Supplementary Note: Sequence variants of a minibinder against bacterial 30S ribosomal protein S9

The target is 30S ribosomal protein S9 from Bacteria; the sequence shown may be one domain of it.

Target sequence: MIGVQKVEVKVPKGEVPERGARKRAVARVWIWQKNNPNPTHEIFINRIPYDKYFQDKYLQIVVRRPFELTQRTEKYVVFATVEGGGPSAQAQAVAHGIAKALVKKEPDLRKILKLHGLLTRDPREVERKKYGRRKARKTQQWKKR

Starting design, a minibinder of 63 residues: SEENERFERELQELAQEFPELNIMDVYAESYAEVEARRARNGPTGDIADETMALAKAKLRAMQ

Co-folded model of the target and the binder:
Amino acid sequence: MIGVQKVEVKVPKGEVPERGARKRAVARVWIWQKNNPNPTHEIFINRIPYDKYFQDKYLQIVVRRPFELTQRTEKYVVFATVEGGGPSAQAQAVAHGIAKALVKKEPDLRKILKLHGLLTRDPREVERKKYGRRKARKTQQWKKR
Amino acid sequence: SEENERFERELQELAQEFPELNIMDVYAESYAEVEARRARNGPTGDIADETMALAKAKLRAMQ
Repeated sequence: MIGVQKVEVKVPKGEVPERGARKRAVARVWIWQKNNPNPTHEIFINRIPYDKYFQDKYLQIVVRRPFELTQRTEKYVVFATVEGGGPSAQAQAVAHGIAKALVKKEPDLRKILKLHGLLTRDPREVERKKYGRRKARKTQQWKKR
Repeated sequence: SEENERFERELQELAQEFPELNIMDVYAESYAEVEARRARNGPTGDIADETMALAKAKLRAMQ
């Protein structure tokens, strides 16, 4: 058998989802640039709009946070599937996946998303650096002690 | 979940069948139409399944 698996892949076949995670929650996220400027629903989680899936307003804010930080709130339609964990972990997993998907579409967004902890599974690490002397390479202080 | 796996498979198939179209915009538009119809006439089944069926019909009509 010669050349049996010569599958032609000239055009990217479907979007590859970005994986987001938080604790036991895992999200798979696709984003597309929208053509309709004012759609009724822009974010779908588990096949339904995000505000029907997450009824808690705080969790809705968590899901939108990556778009707000990057000022991309009117540019993309989002589809995500999420499984595992509880509602808060799921919302954070979705937000993590959205942030990764944004960076894939627009690499210049990495710095602001990383700064606010949206590219890490445990955002508490960024909060600690914000308050501490974790600027990190501490060359001068250590030579005295 | 079987519903999420089927949904993801259907999205992948649509993206391959219609690589030049924004299938996500069509799904979102279809969801709003199905939602409005169900508000008038009552629920008829799984809203996501009805939405996907409508989206597929629209995409094929665009070709």

Every structure and every binding outcome described here is a computational prediction, not a measurement.

Variant 1. The first variant joins two substitutions, N22E + D25T, and the baseline is the starting design. Binder Asn22, in the loop before helix 2, hydrogen-bonds through its side chain to the backbone of target Gln33. Binder Asp25, early in helix 2, packs against target Lys34 and Asn35 and hydrogen-bonds to the backbone of Asn35 and Asn36. Predicted affinity is far lower, and the baseline stands. The model no longer places the binder reliably, so no new contacts can be read. One likely factor is the loss of Asp25's negative charge beside Lys34, though the two substitutions are not separated.

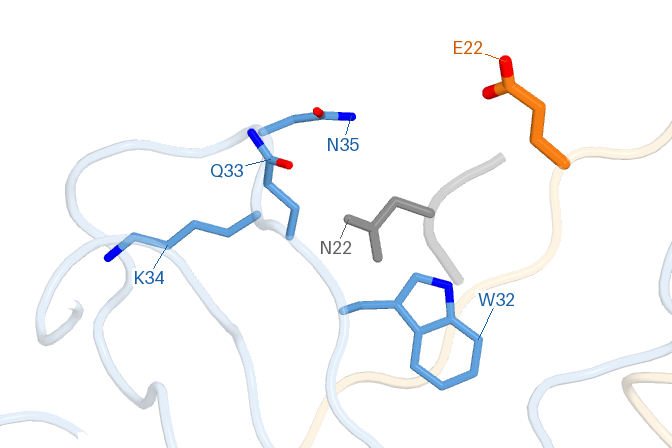
Close-up of N22E, with the old side chain in gray, the new one in orange and target residues Trp32, Gln33, Lys34 and Asn35 in blue. Each close-up shows one of several predicted models, with close polar atoms joined by dashes; the discussion ignores those that don't recur across predictions.

Variant 2. A single substitution, M24Q, falls in helix 2, where binder Met24 packs on target Trp32, Val77 and Phe79. The variant ranks far worse than the baseline, which is kept. No trustworthy pose emerges for Gln24. A plausible reason is polarity: glutamine brings an amide to a largely hydrophobic patch.

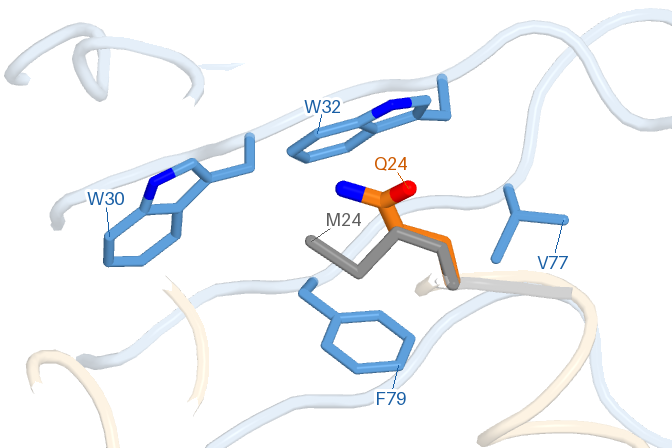
Close-up of M24Q, laid onto the baseline pose, with target residues Trp30, Trp32, Val77 and Phe79.

Variant 3. F7R + Y27F alters both helices. Binder Phe7, in helix 1, packs on target Arg47 and Phe79; binder Tyr27, in helix 2, packs on target Phe44 and Phe79 and hydrogen-bonds to the backbone of Arg47. Predicted affinity decreases sharply, so neither substitution is carried forward. The predicted complex loses its definition. Arg7 would put a positive charge near Arg47, and Phe27 lacks the hydroxyl of tyrosine; either could contribute.

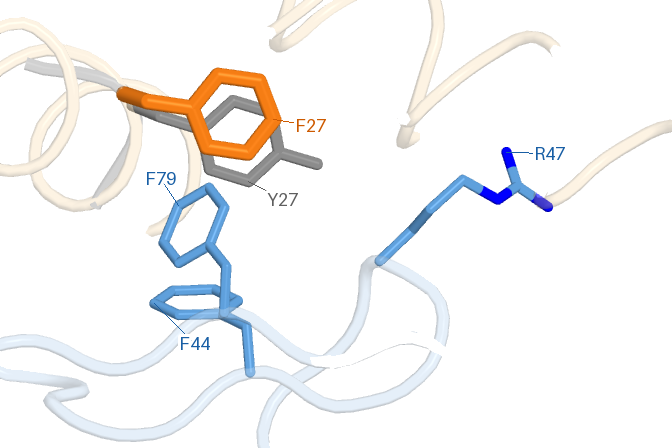
Close-up of Y27F, laid onto the baseline pose, with target residues Phe44, Arg47 and Phe79.

Variant 4. M24G returns to position 24, this time removing the side chain of binder Met24 and with it most of the packing on target Trp32, Val77 and Phe79. Predicted affinity is higher, and M24G enters the baseline. Gly24 makes only marginal contact with those three residues, while binder Leu11, in helix 1, now also packs on target Trp30. Perhaps the smaller residue lets the neighboring side chains settle better, but the contacts alone do not prove it.

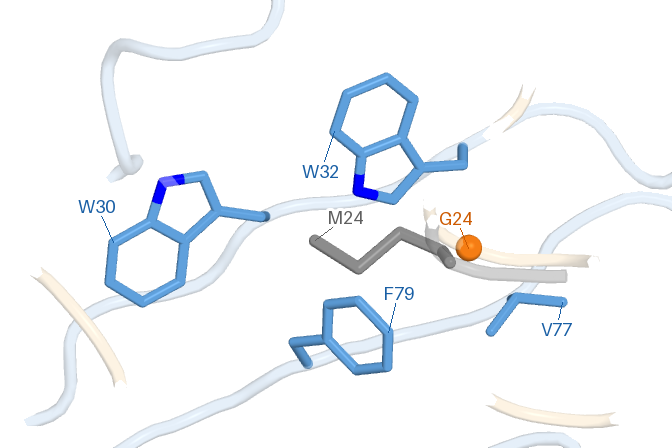
Close-up of M24G, with target residues Trp30, Trp32, Val77 and Phe79.

Variant 5. E3P sits near the start of helix 1, where binder Glu3 packs on target Arg47. The variant ranks level with the baseline, which is left unchanged. Pro3 still packs on Arg47, which may be why so little changes.

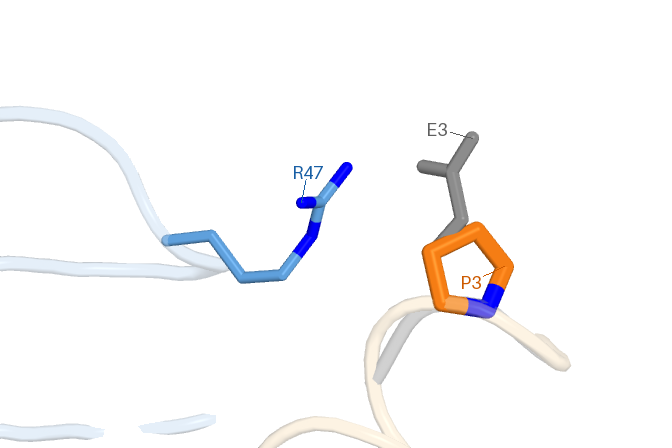
Close-up of E3P, with target residue Arg47.

Variant 6. R37S replaces binder Arg37, a helix 2 residue with no steady contact to the target. Predicted affinity is nevertheless far lower, and the baseline keeps Arg37. The binder's placement becomes unreliable. Interface contacts do not explain this result; the residue may matter to the binder itself.

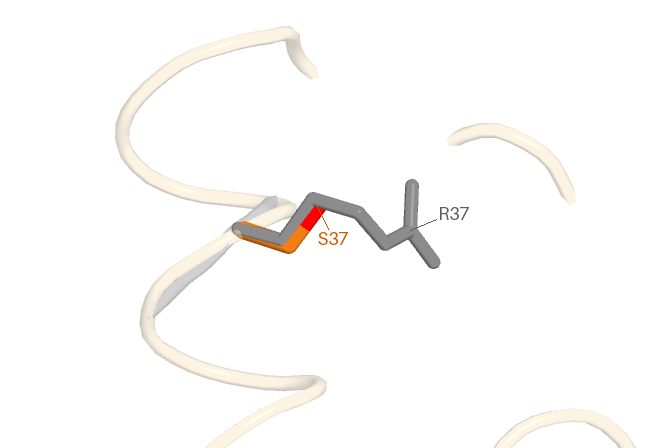
Close-up of R37S, laid onto the baseline pose, with no target residue near enough to be drawn.

Variant 7. E8S + I23M pairs a helix 1 substitution with one in helix 2. Binder Glu8 packs on target Arg28, Trp30 and Thr81, forms a salt bridge with Arg28 and hydrogen-bonds to Thr81. Binder Ile23 packs on target Trp32. The pair ranks far worse, and both original residues stay. No dependable pose is found. Serine carries no charge to pair with Arg28, a likely part of the loss, although the effect of I23M is not isolated.

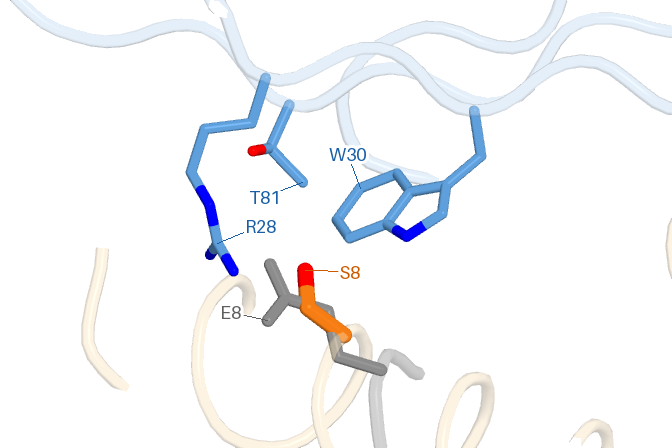
Close-up of E8S, with target residues Arg28, Trp30 and Thr81.

Variant 8. F7A + Y31W changes two aromatic positions. Binder Phe7 packs on target Arg47 and Phe79, and binder Tyr31, in helix 2, packs on target His41, Phe44 and Pro49. Predicted affinity falls steeply, and the baseline is retained. Again the model offers no credible arrangement. Alanine is much smaller than phenylalanine and would leave less to cover Phe79, while tryptophan may be too bulky where tyrosine fits.

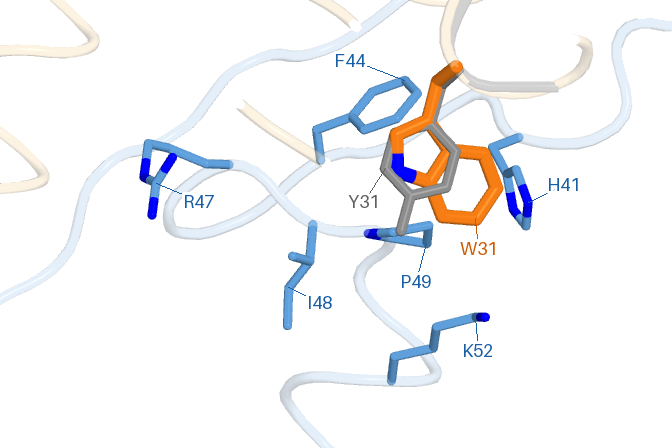
Close-up of Y31W, laid onto the baseline pose, with target residues His41, Phe44, Arg47, Ile48, Pro49 and Lys52.

Variant 9. N4A + I23V trims two side chains. Binder Asn4, in helix 1, hydrogen-bonds to target Asn46 and packs on Thr81; binder Ile23 packs on target Trp32. The variant ranks far worse, so the baseline is not updated. Here the contacts can be read. Val23 still packs on Trp32 and Ala4 packs on Thr81 and Glu83, but the bond to Asn46 is gone. Binder Glu8 loses its packing on and hydrogen bond to Thr81, binder Asp25 loses its packing on Lys34, and binder Glu5 comes close to the like-charged Glu83. Alanine's inability to replace asparagine's side-chain hydrogen bond is a probable contributor.

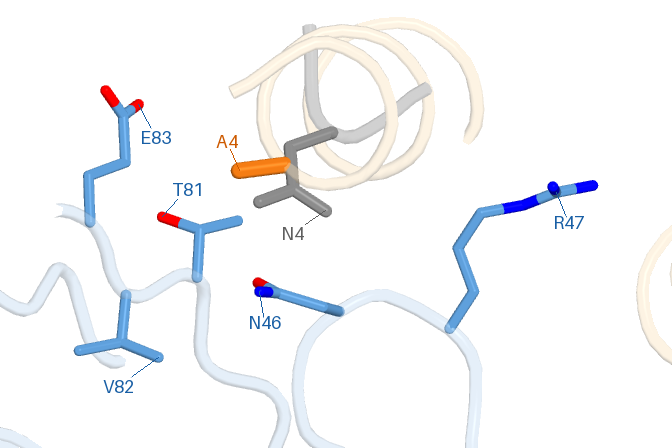
Close-up of N4A, with target residues Asn46, Arg47, Thr81, Val82 and Glu83.

Variant 10. A15M + R38F enlarges binder Ala15, in helix 1, which packs on target Glu15, and replaces binder Arg38, in helix 2, which has no steady target contact. Predicted affinity increases, and both substitutions join the baseline. Met15 packs on target Trp30 and Trp32 as well as Glu15, and binder Leu11 gains packing on Trp32; binder Asp25 gives up packing on Asn35. Phe38 still touches nothing on the target. The added hydrophobic surface against the tryptophans is the likelier source of the gain, but the pair was not split.

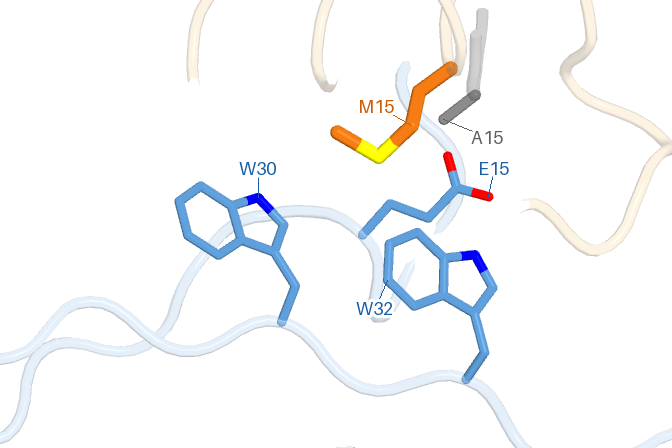
Close-up of A15M, with target residues Glu15, Trp30 and Trp32.

Variant 11. E3P + E20D brings back proline at position 3, where binder Glu3 now both packs on and forms a salt bridge with target Arg47. Binder Glu20, in a loop, has no steady target contact. Predicted affinity is far lower, and the baseline remains. The binder adopts a different pose, with Pro3 against target His116 and Asp20 touching nothing. Since E3P made little difference on an earlier baseline, the cause is unclear from the contacts.

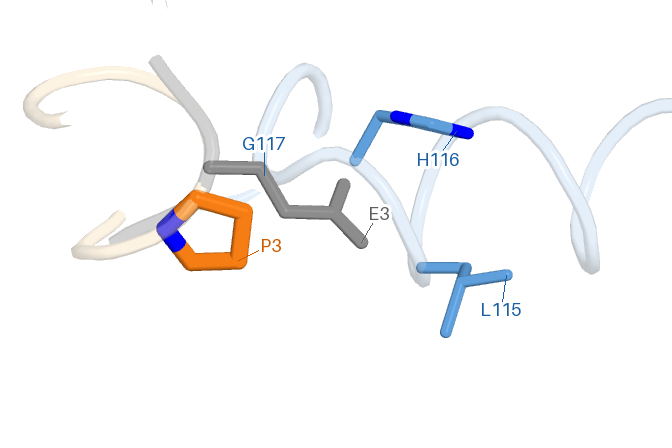
Close-up of E3P, with the old binder laid onto the new pose and target residues Leu115, His116 and Gly117.

Variant 12. L11Y + P19W introduces two aromatic residues. Binder Leu11, in helix 1, packs on target Trp30, Trp32 and Phe79, whereas binder Pro19, in a loop, has no steady contact. The variant ranks far worse and is set aside. The pose is not resolved with any confidence. Tyrosine is larger and more polar than leucine, so it may not fit among these aromatic residues; any part played by P19W is unknown.

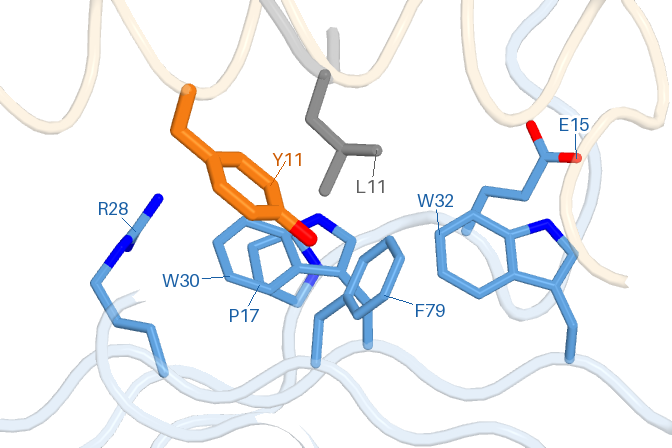
Close-up of L11Y, laid onto the baseline pose, with target residues Glu15, Pro17, Arg28, Trp30, Trp32 and Phe79.

Variant 13. A28G + Y31V makes two helix 2 residues smaller. Binder Ala28 packs on target Phe44 and Val77, and binder Tyr31 packs on target Phe44 and Pro49. Predicted affinity drops far below the baseline, which holds. No firm pose survives. Both substitutions remove surface that covers Phe44, a reasonable but unseparated explanation.

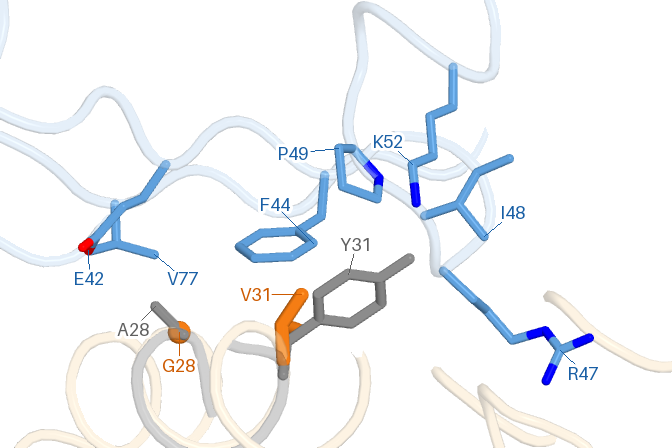
Close-up of Y31V and A28G, laid onto the baseline pose, with target residues Glu42, Phe44, Arg47, Ile48, Pro49, Lys52 and Val77.

Variant 14. R6H + E35Y concerns two charged residues. Binder Arg6, in helix 1, lies near the like-charged target Arg47; binder Glu35, in helix 2, forms a salt bridge with target Lys52. The pair ranks worse, though not drastically, and is not adopted. His6 has no steady contact, Tyr35 packs on Lys52, and binder Glu3 loses its packing on Arg47. Tyrosine cannot supply the negative charge that pairs with Lys52, which may account for some of the decline.

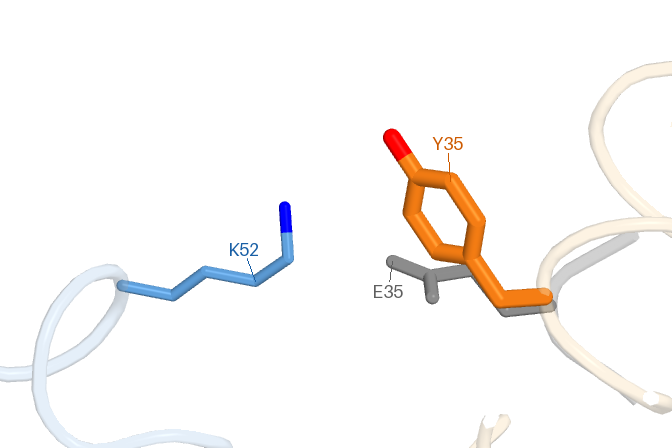
Close-up of E35Y, with target residue Lys52.

Variant 15. E3P + S30A combines proline at position 3, replacing the Glu3 that packs on and salt-bridges target Arg47, with alanine for binder Ser30, a helix 2 residue without steady target contact. Predicted affinity is higher, and both substitutions enter the baseline. Pro3 keeps the packing on Arg47 without the salt bridge, binder Asn4 gains packing on Asn46, and Ala30 touches nothing. Alanine generally favors helix more than serine does, which may help, but the contributions are not separated.

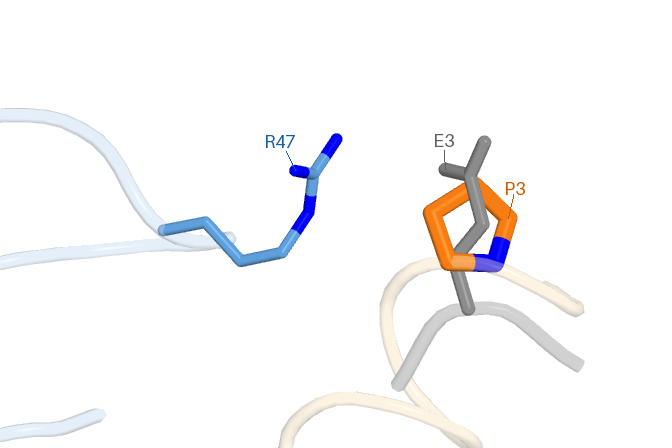
Close-up of E3P, with target residue Arg47.

Variant 16. G24F tests a large aromatic residue at position 24, where binder Gly24 only grazes target Trp32, Val77 and Phe79. The variant ranks far worse, and glycine stays. Phe24 does pack on Trp30, Trp32, Val77 and Phe79, and binder Ser1 and Asp25 gain hydrogen bonds to Glu83 and Asn35. In exchange, Asn4 loses packing on Asn46, Leu11 on Trp32 and Met15 on Glu15, while Asp25 comes near the like-charged Glu42. The bulk of phenylalanine probably disturbs its neighbors more than its own packing repays.

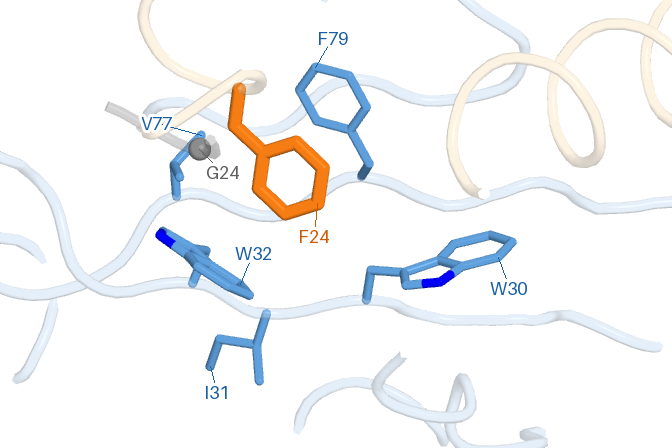
Close-up of G24F, with target residues Trp30, Ile31, Trp32, Val77 and Phe79.

Variant 17. G24M + E29F restores methionine at position 24, where glycine makes slight contact with target Trp32, Val77 and Phe79, and replaces binder Glu29, which hydrogen-bonds to target Asn36 from helix 2. Predicted affinity is far lower; the baseline is unaltered. The binder cannot be placed with confidence. Phenylalanine's side chain cannot make the hydrogen bond to Asn36, a possible factor alongside the change at 24.

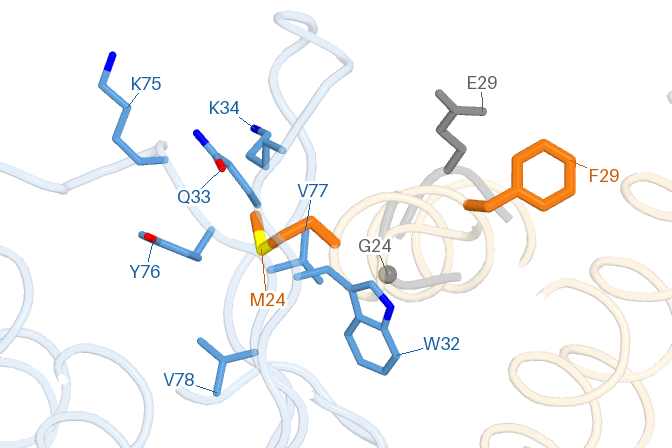
Close-up of G24M and E29F, laid onto the baseline pose, with target residues Trp32, Gln33, Lys34, Lys75, Tyr76, Val77 and Val78.

Variant 18. E8D + Y27L shortens binder Glu8, which packs on target Arg28, Trp30 and Thr81, salt-bridges Arg28 and hydrogen-bonds to Thr81. It also replaces binder Tyr27, which packs on target Phe44 and Phe79. The variant ranks far worse, and neither substitution is kept. Its pose is too uncertain to interpret. Aspartate keeps the charge but is shorter, so it may not reach as well; leucine lacks tyrosine's aromatic ring.

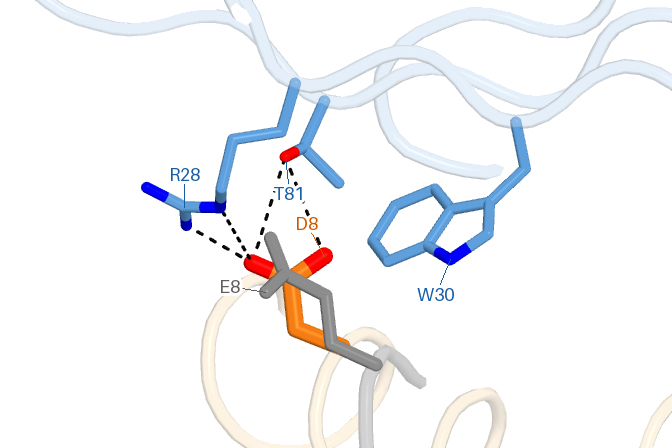
Close-up of E8D, with target residues Arg28, Trp30 and Thr81.

The best design overall is the baseline set by variant 15. It carries E3P, A15M, M24G, S30A and R38F, and its predicted affinity is far higher than that of the starting design.

Final design: SEPNERFERELQELMQEFPELNIGDVYAEAYAEVEARFARNGPTGDIADETMALAKAKLRAMQ

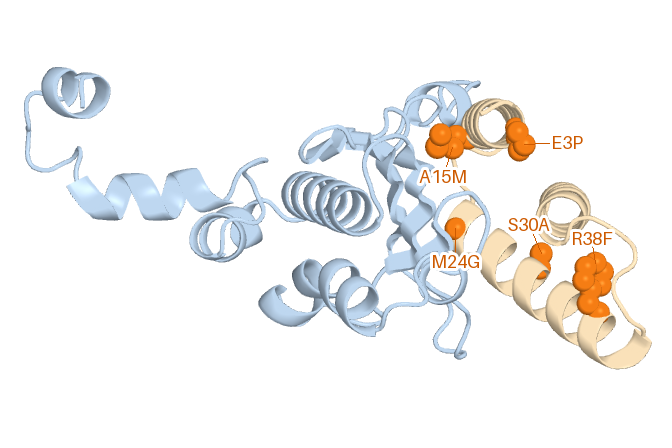
The whole final complex, with the target in pale blue, the binder in pale orange and the side chains that differ from the start as orange spheres.

What this target wants from a binder, as far as the predictions favor it, is two helices with distinct roles. On helix 1, Leu11 and Met15 offer flexible hydrophobic side chains to target Trp30 and Trp32, and Phe7 covers Phe79. Glu8 supplies a negative charge of suitable length for Arg28; both replacements fail, though each came with a second substitution. Asn4 appears useful for its hydrogen bond to Asn46, with the same caveat.

On helix 2, Tyr27, Ala28 and Tyr31 pack around Phe44, and paired changes there all rank far worse. Asn22 and Asp25 reach the backbone of the Gln33 to Asn36 stretch and seem best left polar. Glu35 suits Lys52. Position 24 gives the clearest lesson: glycine is favored over methionine, and both glutamine and phenylalanine fail as single substitutions, so filling that spot is best avoided even when it adds contacts. Proline at position 3 is tolerated or helpful in some settings, but it also appears in a variant whose pose shifts.

Finally, a residue that does not touch the target is not necessarily free to change: R37S alone is predicted to be very costly.